# Reading a Minibinder's Interface with a DUF4332 Protein

The target is a DUF4332 domain-containing protein from Cyanophyceae, and the sequence shown may be one domain of it. Its binding site combines several helical stretches with a short loop, and the binder is an 82-residue helical miniprotein.

Target sequence: MSAKNTNNQNRIQSRDWPIEQLPGLSDEEQSQLHNFGIPSTVALIKQGKTLEKRLALANKLQIHLQYVNKWMALADLARIPSVGIQYCGLLLHAGIASVAQLAQTPSHRLHQQIMRLQVATMQRRDLCPAIELVQQWSQQAKIVGNGE

Starting binder sequence: SKKFDEKEFEEFFKEKFEVYVKLANISKELSEYEILKKLFTYGFSAEVLQVGFNSDYSEEDFDKFFDAFIRLTKKYVKKFKQ

Computed backbone of the complex, before any changes:
């Protein structure tokens, strides 16, 4: 019995995550972002929206710009509900760095590339997402990207 | 559409590989699996693969590009450990 769930499941809403849930951040990096008033992925996206802002953030944190760009990509991808914090890292490893890019990437091609990458680097074909989930990523990316 | 040039790509690939090995402070004593994990966690694949995603490749040439990325990643990790 799912009348409420059907309506809620058809809504695609951009997600905001506590910064601690992004993959690949150390405890110190999480603390530094909090200290700069960046407690969430939406806050991070706002603070790094332009190259100038990302450079300023990297300088304030005393880290390479590449770290900030990585965090920005993860935060952007995690906005997609079916990607979230669970799959944003996998997409980054597969070379997807933004919602806009994901929306433009054919889902069958992306699925094959993830499978090839997982076999070549993680040796865990059984952890590859099903094609149906990858299709859902693409569909939701188009909706979230249009809301920008 | 643009044709994939593996020699040109390998020069770019090598440059970025060296940058990310330093960035991630990767030791030759790590296993190949741990080296790959660190490289990918630090965003190596995202930066390198953007060249192909941003290029006007046919599907065939993009597939060649992605195959080259996989092959070169294995090649350079092995060379790094030697």
């Amino acid at each position: 019995m799912s009348a409420k769930n059907t309506n809620n499941q058809n809504r695609i809403q951009s997600r905001d995550w506590p910064i601690e849930q992004l993959p690949g951040l150390s405890d110190e990096e999480q603390s530094q972002l909090h200290n700069f008033g960046i407690p969430s992925t939406v806050a991070l996206i706002k603070q790094g929206k332009t190259l100038e802002k990302r450079l300023a953030l990297a300088n304030k944190l005393q880290i390479h710009l590449q770290y900030v760009n990585k965090w920005m990509a993860l935060a952007d991808l995690a906005r997609i509900p079916s990607v979230g914090i669970q799959y944003c890292g996998l997409l980054l490893h597969a070379g997807i760095a933004s919602v806009a890019q994901l929306a433009q990437t054919p889902s069958h091609r992306l699925h094959q590339q993830i499978m090839r990458l997982q076999v070549a680097t993680m040796q865990r074909r059984d952890l590859c997402p099903a094609i149906e989930l990858v299709q859902q990523w693409s569909q939701q990316a188009k909706i979230v990207g249009n809301g920008e | 559409s643009k044709k994939f040039d593996e020699k040109e790509f390998e020069e770019f690939f090598k440059e970025k590989f060296e940058v990310y090995v330093k960035l991630a402070n990767i030791s030759k004593e790590l296993s190949e699996y741990e080296i790959l994990k660190k490289l990918f966690t630090y965003g190596f694949s995202a930066e390198v693969l953007q060249v192909g995603f941003n290029s006007d490749y046919s599907e065939e040439d993009f597939d060649k590009f992605f195959d080259a990325f996989i092959r070169l990643t294995k090649k350079y990790v092995k060379k790094f450990k030697q």

At the center of the site, target His93 and Ala94 lead into the loop from Gly95 to Ala97, with Gln101 nearby. Binder helices 2 and 3 cover this region. One flank runs from target His64 to Lys70 and meets binder helices 1 and 2. The other, from target Arg109 to Met122, meets binder helices 2 and 4.

All structures and outcomes here are computed, not measured. Each design is made from and compared with the best so far, called the reference, which is initially the starting binder. Swaps always name binder positions.

## The central loop

Does Q50T help or harm predicted binding? It harms it. Gln50, on binder helix 3, hydrogen-bonds to the backbone of target Gly95 and to target Gln101. Threonine is polar but shorter, so it may be unable to span that gap. The design cannot be placed reliably on the target, leaving its contacts unknown.

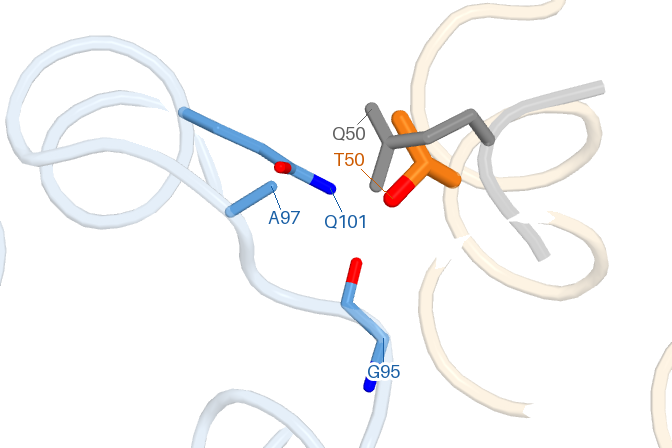
Q50T laid onto the reference's pose, with the old side chain gray, the new one orange, and target Gly95, Ala97 and Gln101 blue. Only one of the repeated predictions is pictured each time, with dashes for its possible hydrogen bonds; the text follows the consensus of the predictions, so the two can differ.

Is binding gained or reduced with Q50Y? It is predicted to be reduced, so Gln50 stays. Tyrosine has plenty of length, but its rigid ring is probably a poor substitute for the flexible amide that reaches target Gly95 and Gln101. Again, no dependable bound structure is available to check this.

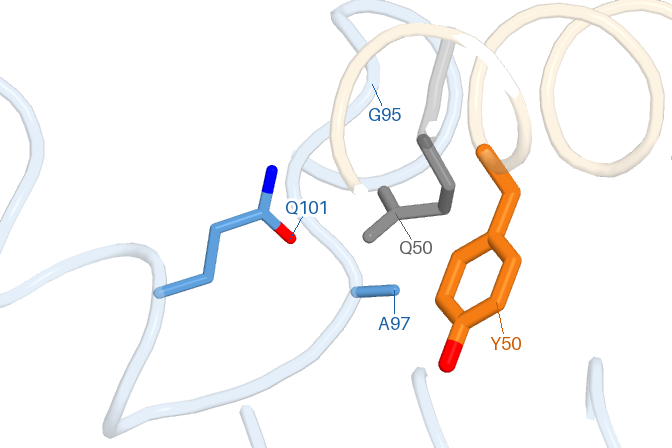
Q50Y beside target Gly95, Ala97 and Gln101.

## Target His93 and the flanks

Does the T41Q+E47N design retain less affinity than the reference? No, it is expected to retain about the same, and neither swap is kept. On binder helix 2, Gln41 preserves threonine's backbone hydrogen bond to target Lys70, a bond that needs no particular side chain. On helix 3, binder Asn47 only grazes target Gln66, as glutamate does. Binder Tyr20 also settles against that glutamine, without evident benefit.

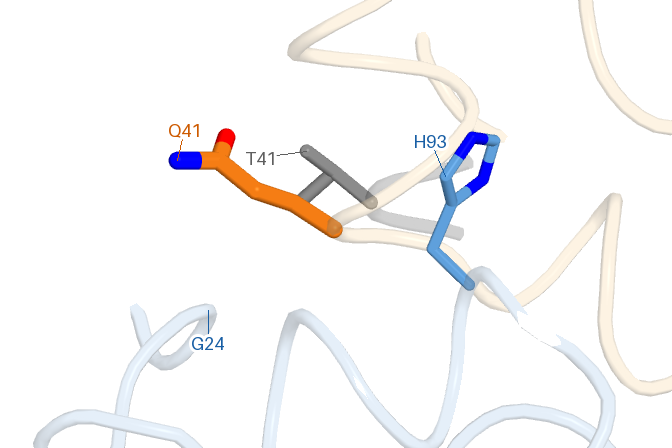
T41Q with target Gly24 and His93.

Would F62D compromise the binder's hold? Probably not, as the modelled hold stays about the same. Phe62, on binder helix 4, lies against target Arg109 and Gln113, whereas aspartate forms a salt bridge with the arginine. One interaction may compensate for the other, or the position may contribute little. Phe62 remains.

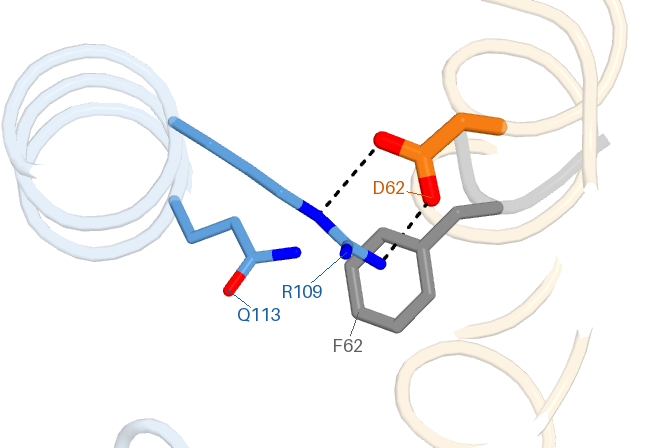
F62D with target Arg109 and Gln113.

Does T41D make the binder less effective? No, it is predicted to bind far more effectively, and this design becomes the reference. Binder position 41 trades its backbone hydrogen bond to target Lys70 for a hydrogen bond to target His93. A carboxylate is a good acceptor for a histidine ring's NH, which plausibly explains the gain. Elsewhere, binder Tyr20 now touches and hydrogen-bonds to target Gln66, while binder Ser45 sits less snugly against the histidine.

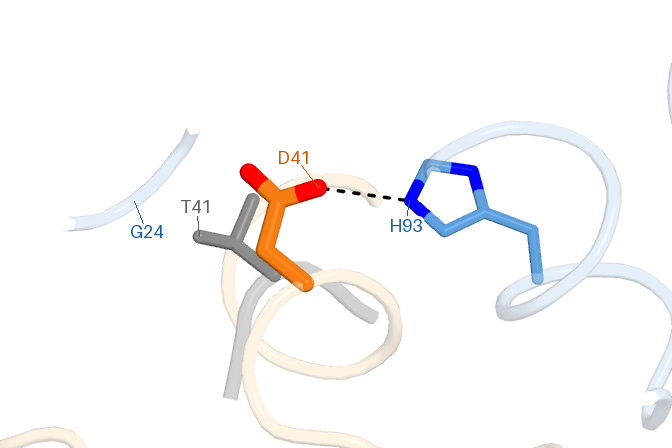
T41D with target Gly24 and His93.

Is F40R a help or a harm? It harms predicted binding greatly and is dropped. Phe40, on binder helix 2, rests against target His93 and Leu117, but arginine keeps only the histidine contact. Binder Asp41 and Ser45 also lose their hydrogen bonds to that residue. Putting a flexible, charged chain on this partly nonpolar patch appears to unsettle its neighbors too.

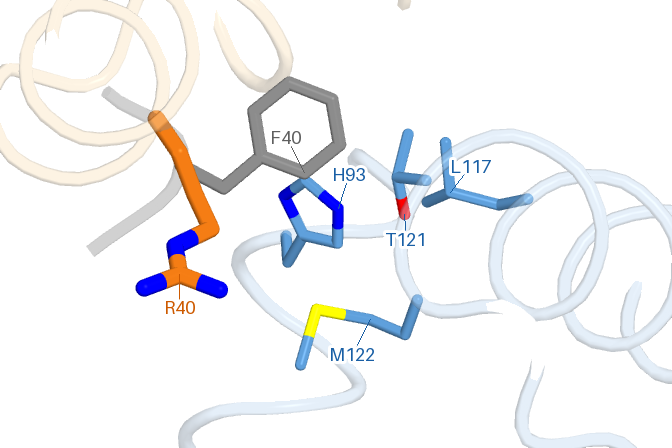
F40R among target His93, Leu117, Thr121 and Met122.

Does binding rise or fall with Y42N? It rises in the prediction, and the swap joins T41D in the reference. Tyr42, on binder helix 2, leans on target Tyr67. Asparagine instead hydrogen-bonds to target Lys70 and makes a backbone hydrogen bond with target Gln66. A small amide seems to suit these polar neighbors better than a large ring.

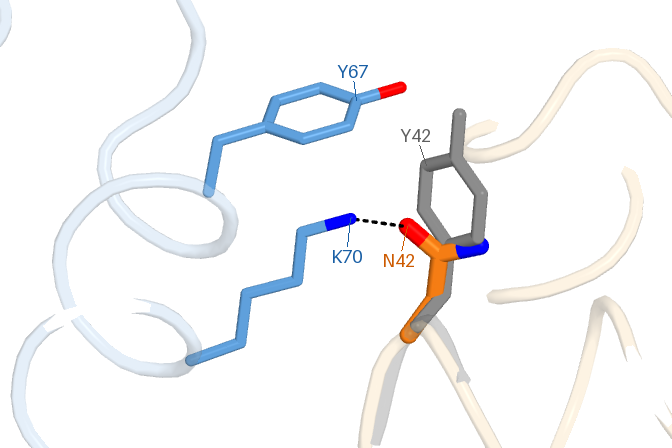
Y42N beside target Tyr67 and Lys70.

## The helix around target Arg116

Does the D67Q design have less affinity than the reference? No, its computed affinity is about equal, and Asp67 stays. This aspartate on binder helix 4 forms a salt bridge with target Arg116, which neutral glutamine merely brushes. The bridge may be worth little because water competes for both charges, or because binder Asp63 also pairs with that arginine.

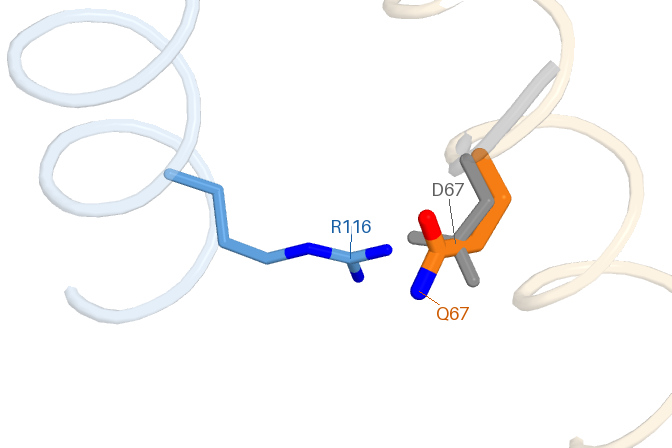
D67Q opposite target Arg116.

Is L36I likely to loosen the binder's grip? No, the predicted grip hardly changes, and the swap is not kept. Leu36, on binder helix 2, contacts target Thr121. Isoleucine, equally large but differently branched, also reaches target Met122, while binder Asn42 loses its backbone hydrogen bond to target Gln66. These changes may cancel, or each may be minor.

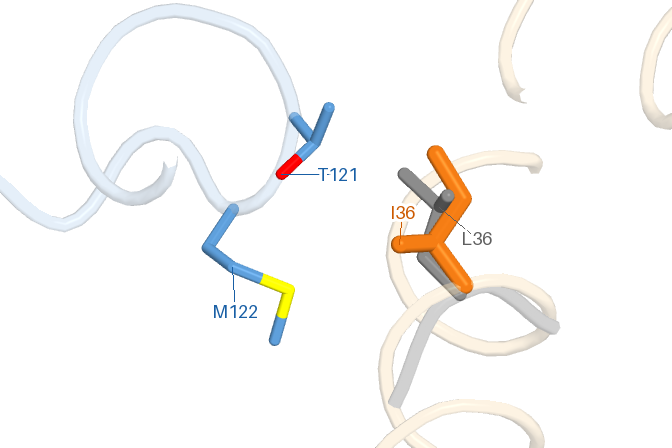
L36I next to target Thr121 and Met122.

Does F66L render the binder less effective? Yes, it is expected to bind less well, so Phe66 stays. This ring on binder helix 4 spans target Gln113, Arg116 and Leu117. Leucine no longer reaches Leu117, and binder Phe62 loses touch with target Gln113. Being hydrophobic is apparently not enough here without the ring's breadth.

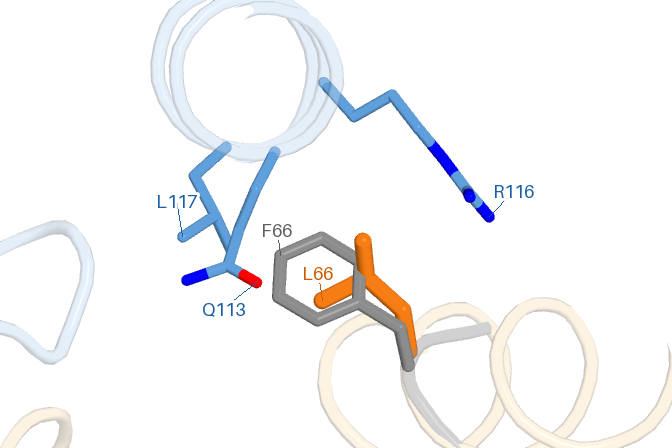
F66L facing target Gln113, Arg116 and Leu117.

## Target His93 and the adjoining loop

Does S45D help or hurt? It hurts predicted binding severely and is set aside. Ser45, on binder helix 3, hydrogen-bonds to the backbone of target His93. Aspartate still touches and bonds to the histidine, but the backbone bond is gone, perhaps because a carboxylate cannot donate a hydrogen as serine's hydroxyl can. Its charge may also repel binder Asp41.

The flank rearranges as well. Binder Asp41 and Asn42 gain hydrogen bonds to target Lys70 and Tyr67, respectively, while binder Tyr20 and Leu23 lose theirs to target Gln66 and Tyr67.

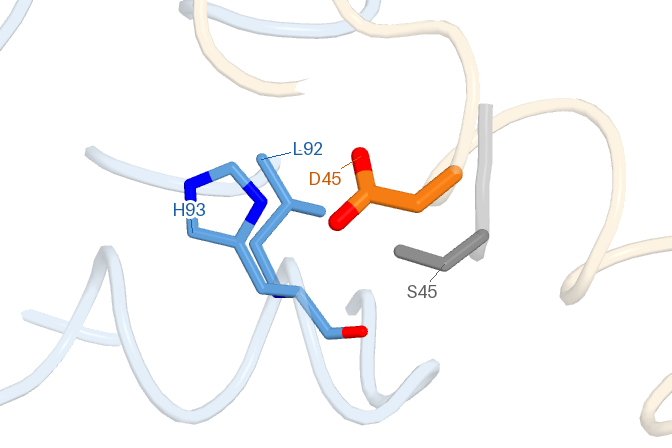
S45D beside target Leu92 and His93.

Is binding gained or reduced with D41E? Modelled binding is sharply reduced, and Asp41 stays. Glutamate carries the same charge on a chain one carbon longer, yet it loses the hydrogen bond to target His93 and only skims that residue and target Lys70. Since glutamine also fails to make this bond, the position seems to need an acceptor at just aspartate's reach.

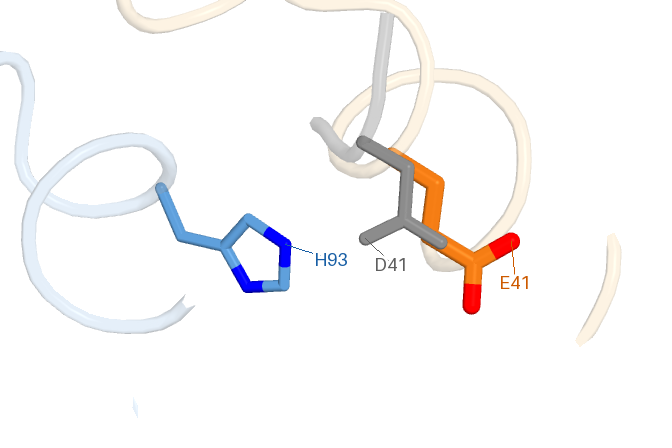
D41E beside target His93.

Does the A46M+F53Y design retain less affinity than the reference? No, it is predicted to have more, and both helix 3 swaps are carried forward. Binder Ala46 touches only target Leu92, while the longer methionine also reaches target Asn69 and Ala97. Binder Phe53 lies against target Gly95 and Gln113. Tyrosine, with its added hydroxyl, keeps the glycine contact and hydrogen-bonds to that glutamine and the backbone of target Ala94.

Binder Leu49 also gains contact with target Ala94, although binder Tyr20 and Asn42 lose hydrogen bonds to target Gln66. Fuller packing and the new bonds could both contribute, so neither swap can take the credit alone.

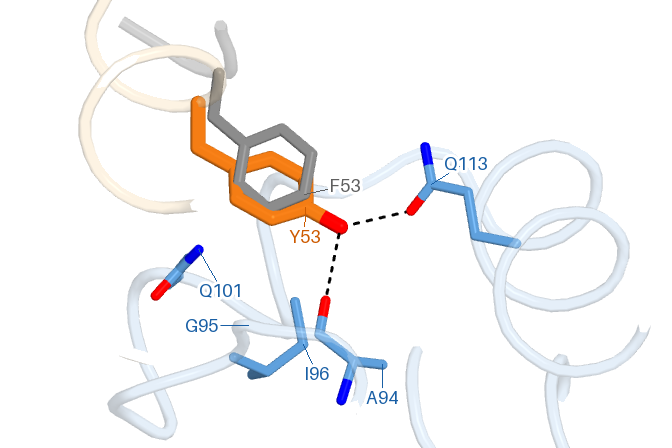
F53Y with target Ala94, Gly95, Ile96, Gln101 and Gln113.

## Across the center and rim

Would K37L+E59R compromise the hold on the target? That is unlikely, as the computed hold is much the same, and neither swap is kept. Lys37, on binder helix 2, lies along target Met122, whereas leucine has only glancing contact with it and target His93. On helix 4, binder Glu59 has no lasting partner. Arginine there brings a like charge near target Arg109, which loses contact with binder Phe62. The contacts look poorer and do not explain the unchanged outcome.

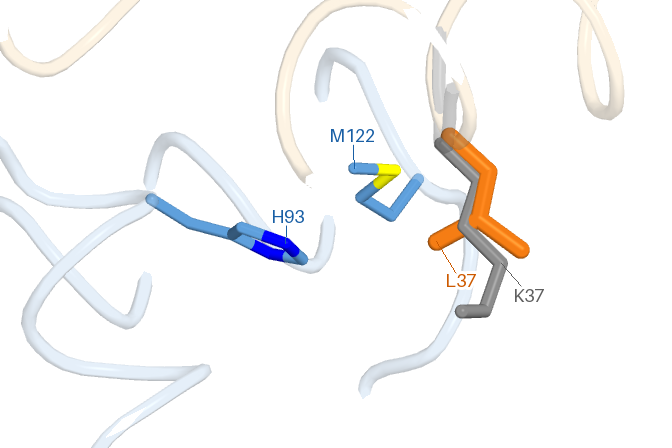
K37L with target His93 and Met122.

Does L49V+F66Y leave the binder less effective? Yes, predicted binding is weaker, and the reference stands. On binder helix 3, shortening Leu49 to valine keeps contact with target Gly95 but gives up target Ala94. Binder Tyr66 hydrogen-bonds to that alanine's backbone and still meets target Gln113, but leaves target Arg116 and Leu117.

Binder Tyr53, in turn, loses its own bond to target Ala94 and shifts from Gly95 toward Ile96 and Gln101. At the rim, binder Leu36 gains target Met122 and binder Lys74 loses target Ala120. The tyrosines may compete for one backbone partner, though valine could also be responsible.

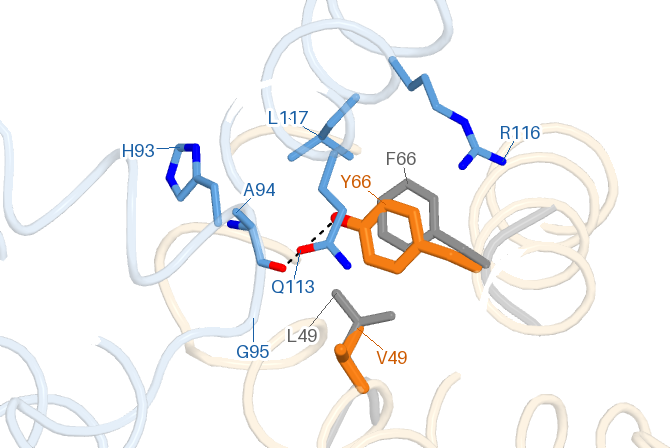
L49V+F66Y amid target His93, Ala94, Gly95, Gln113, Arg116 and Leu117.

Does L36E+F62S help or harm predicted binding? Neither, really, and the pair is not kept. Binder Leu36's packing against target Thr121 gives way to faint glutamate contacts with target Ala120 and Thr121. Binder Ser62 scarcely reaches target Arg109, where phenylalanine covers both it and Gln113. Binder Lys37 also parts from target Met122. Together with the earlier swaps at 36 and 62, this suggests that neither position bears much load.

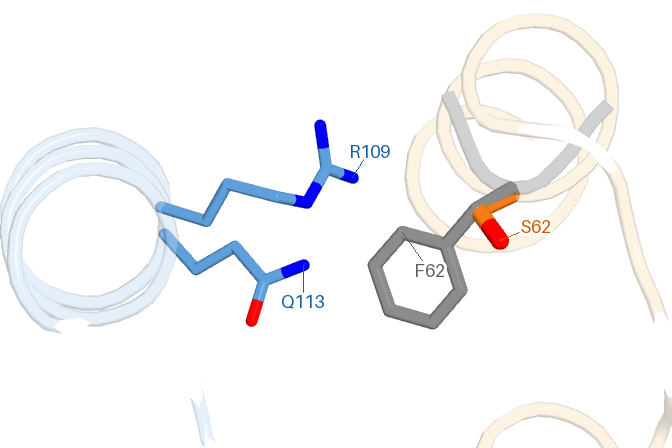
F62S with target Arg109 and Gln113.

Is binding strengthened or weakened by K74F? Neither, as it is predicted to be essentially unchanged, so Lys74 stays. Both side chains reach from binder helix 4 to target Ala120, whose small surface may offer a ring nothing extra. Binder Lys37 and Leu49 lose contact with target Met122 and Ala94, respectively, at no apparent net cost.

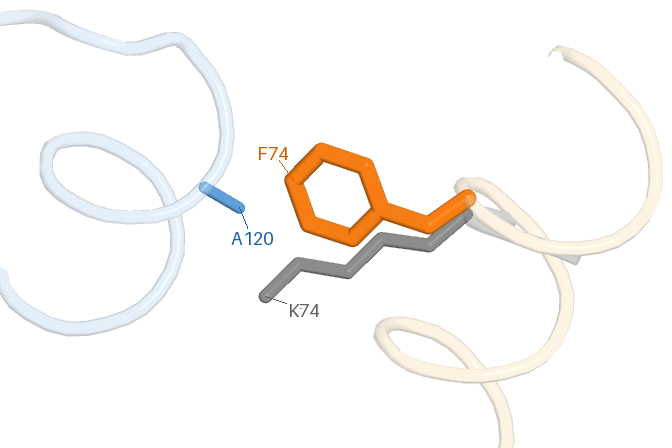
K74F next to target Ala120.

Does the N42Y+Q50H design keep less affinity than the reference? Yes, its expected affinity is far lower, and both swaps are dropped. Restoring binder Tyr42 exchanges the hydrogen bond to target Lys70 for contact with target Tyr67. Binder His50 finds no stable partner, forfeiting glutamine's bonds to target Gly95 and Gln101, and binder Tyr20 leaves target Gln66. Earlier designs suggest that both swaps cost something, but their shares cannot be separated.

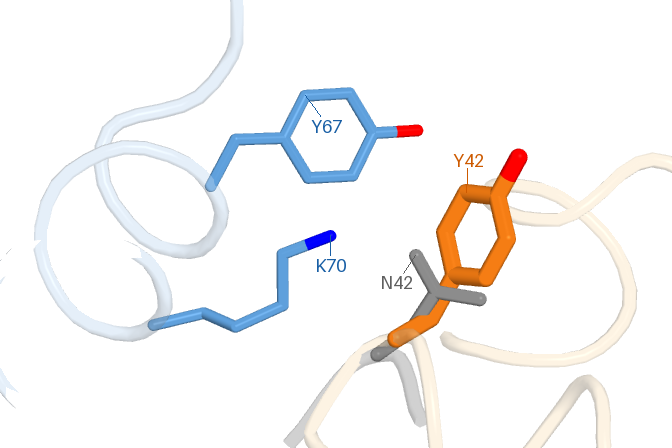
N42Y beside target Tyr67 and Lys70.

Would Y33S+K37I weaken the binder's hold? Probably not, since the modelled hold stays level, and the reference is unchanged. Tyr33 and Lys37, on binder helix 2, both rest on target Met122. Serine keeps that contact and hydrogen-bonds to the backbone of target Thr121, while isoleucine moves onto that threonine. Binder Ile70 also meets target Leu117. This edge seems to accept several arrangements about equally.

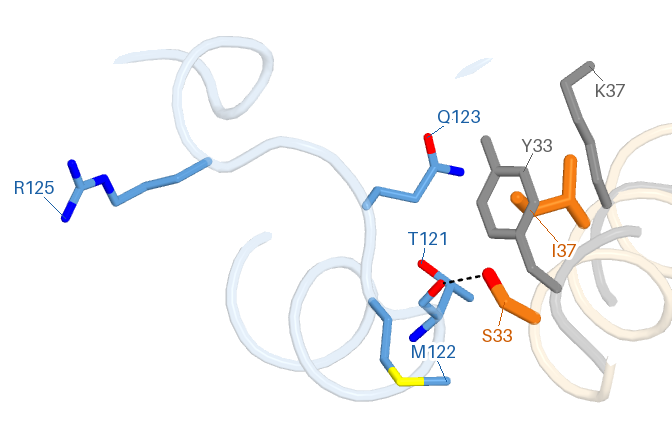
Y33S+K37I with target Thr121, Met122, Gln123 and Arg125.

## The whole interface

The best design overall is T41D+Y42N+A46M+F53Y. It is predicted to bind far better than the start, and its interface is modelled with confidence.

Its sequence: SKKFDEKEFEEFFKEKFEVYVKLANISKELSEYEILKKLFDNGFSMEVLQVGYNSDYSEEDFDKFFDAFIRLTKKYVKKFKQ

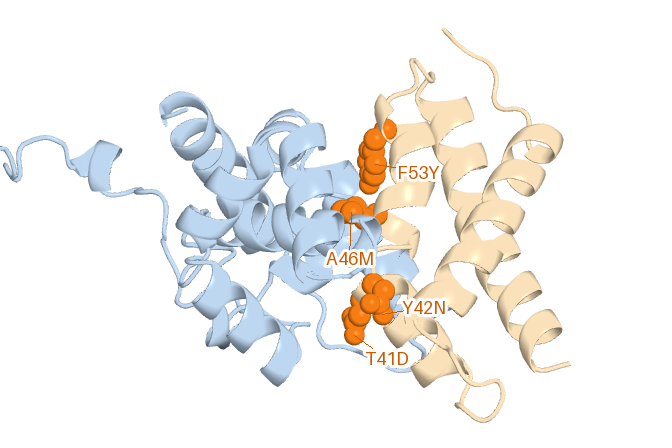
The final complex, with the target pale blue, the binder pale orange, and the side chains changed by T41D+Y42N+A46M+F53Y as orange spheres.

The predictions favor a precise fit around target His93 and the following loop. On the binder, that means an aromatic Phe40 against the histidine, a short acidic Asp41 bonding to it, and a small Ser45 hydroxyl for its backbone. Binder Gln50 supplies an amide that reaches target Gly95 and Gln101.

Around this center, they favor a small polar Asn42 facing target Lys70 and a broad nonpolar Phe66 reaching target Leu117. Binder Met46 and Tyr53 are favored as a pair, adding packing and hydrogen bonds beside the loop. Binder Leu49 seems worth keeping, though it is never changed alone. Binder positions 33, 36, 37, 47, 59, 62, 67 and 74 tolerate the swaps tried, without clear gain.

In the binder, the predictions disfavor arginine at 40, a longer acid at 41, aspartate at 45, a smaller side chain at 66, and shorter or ring-bearing replacements for Gln50. Near target His93, even a swap that preserves charge can be costly if it changes the side chain's reach.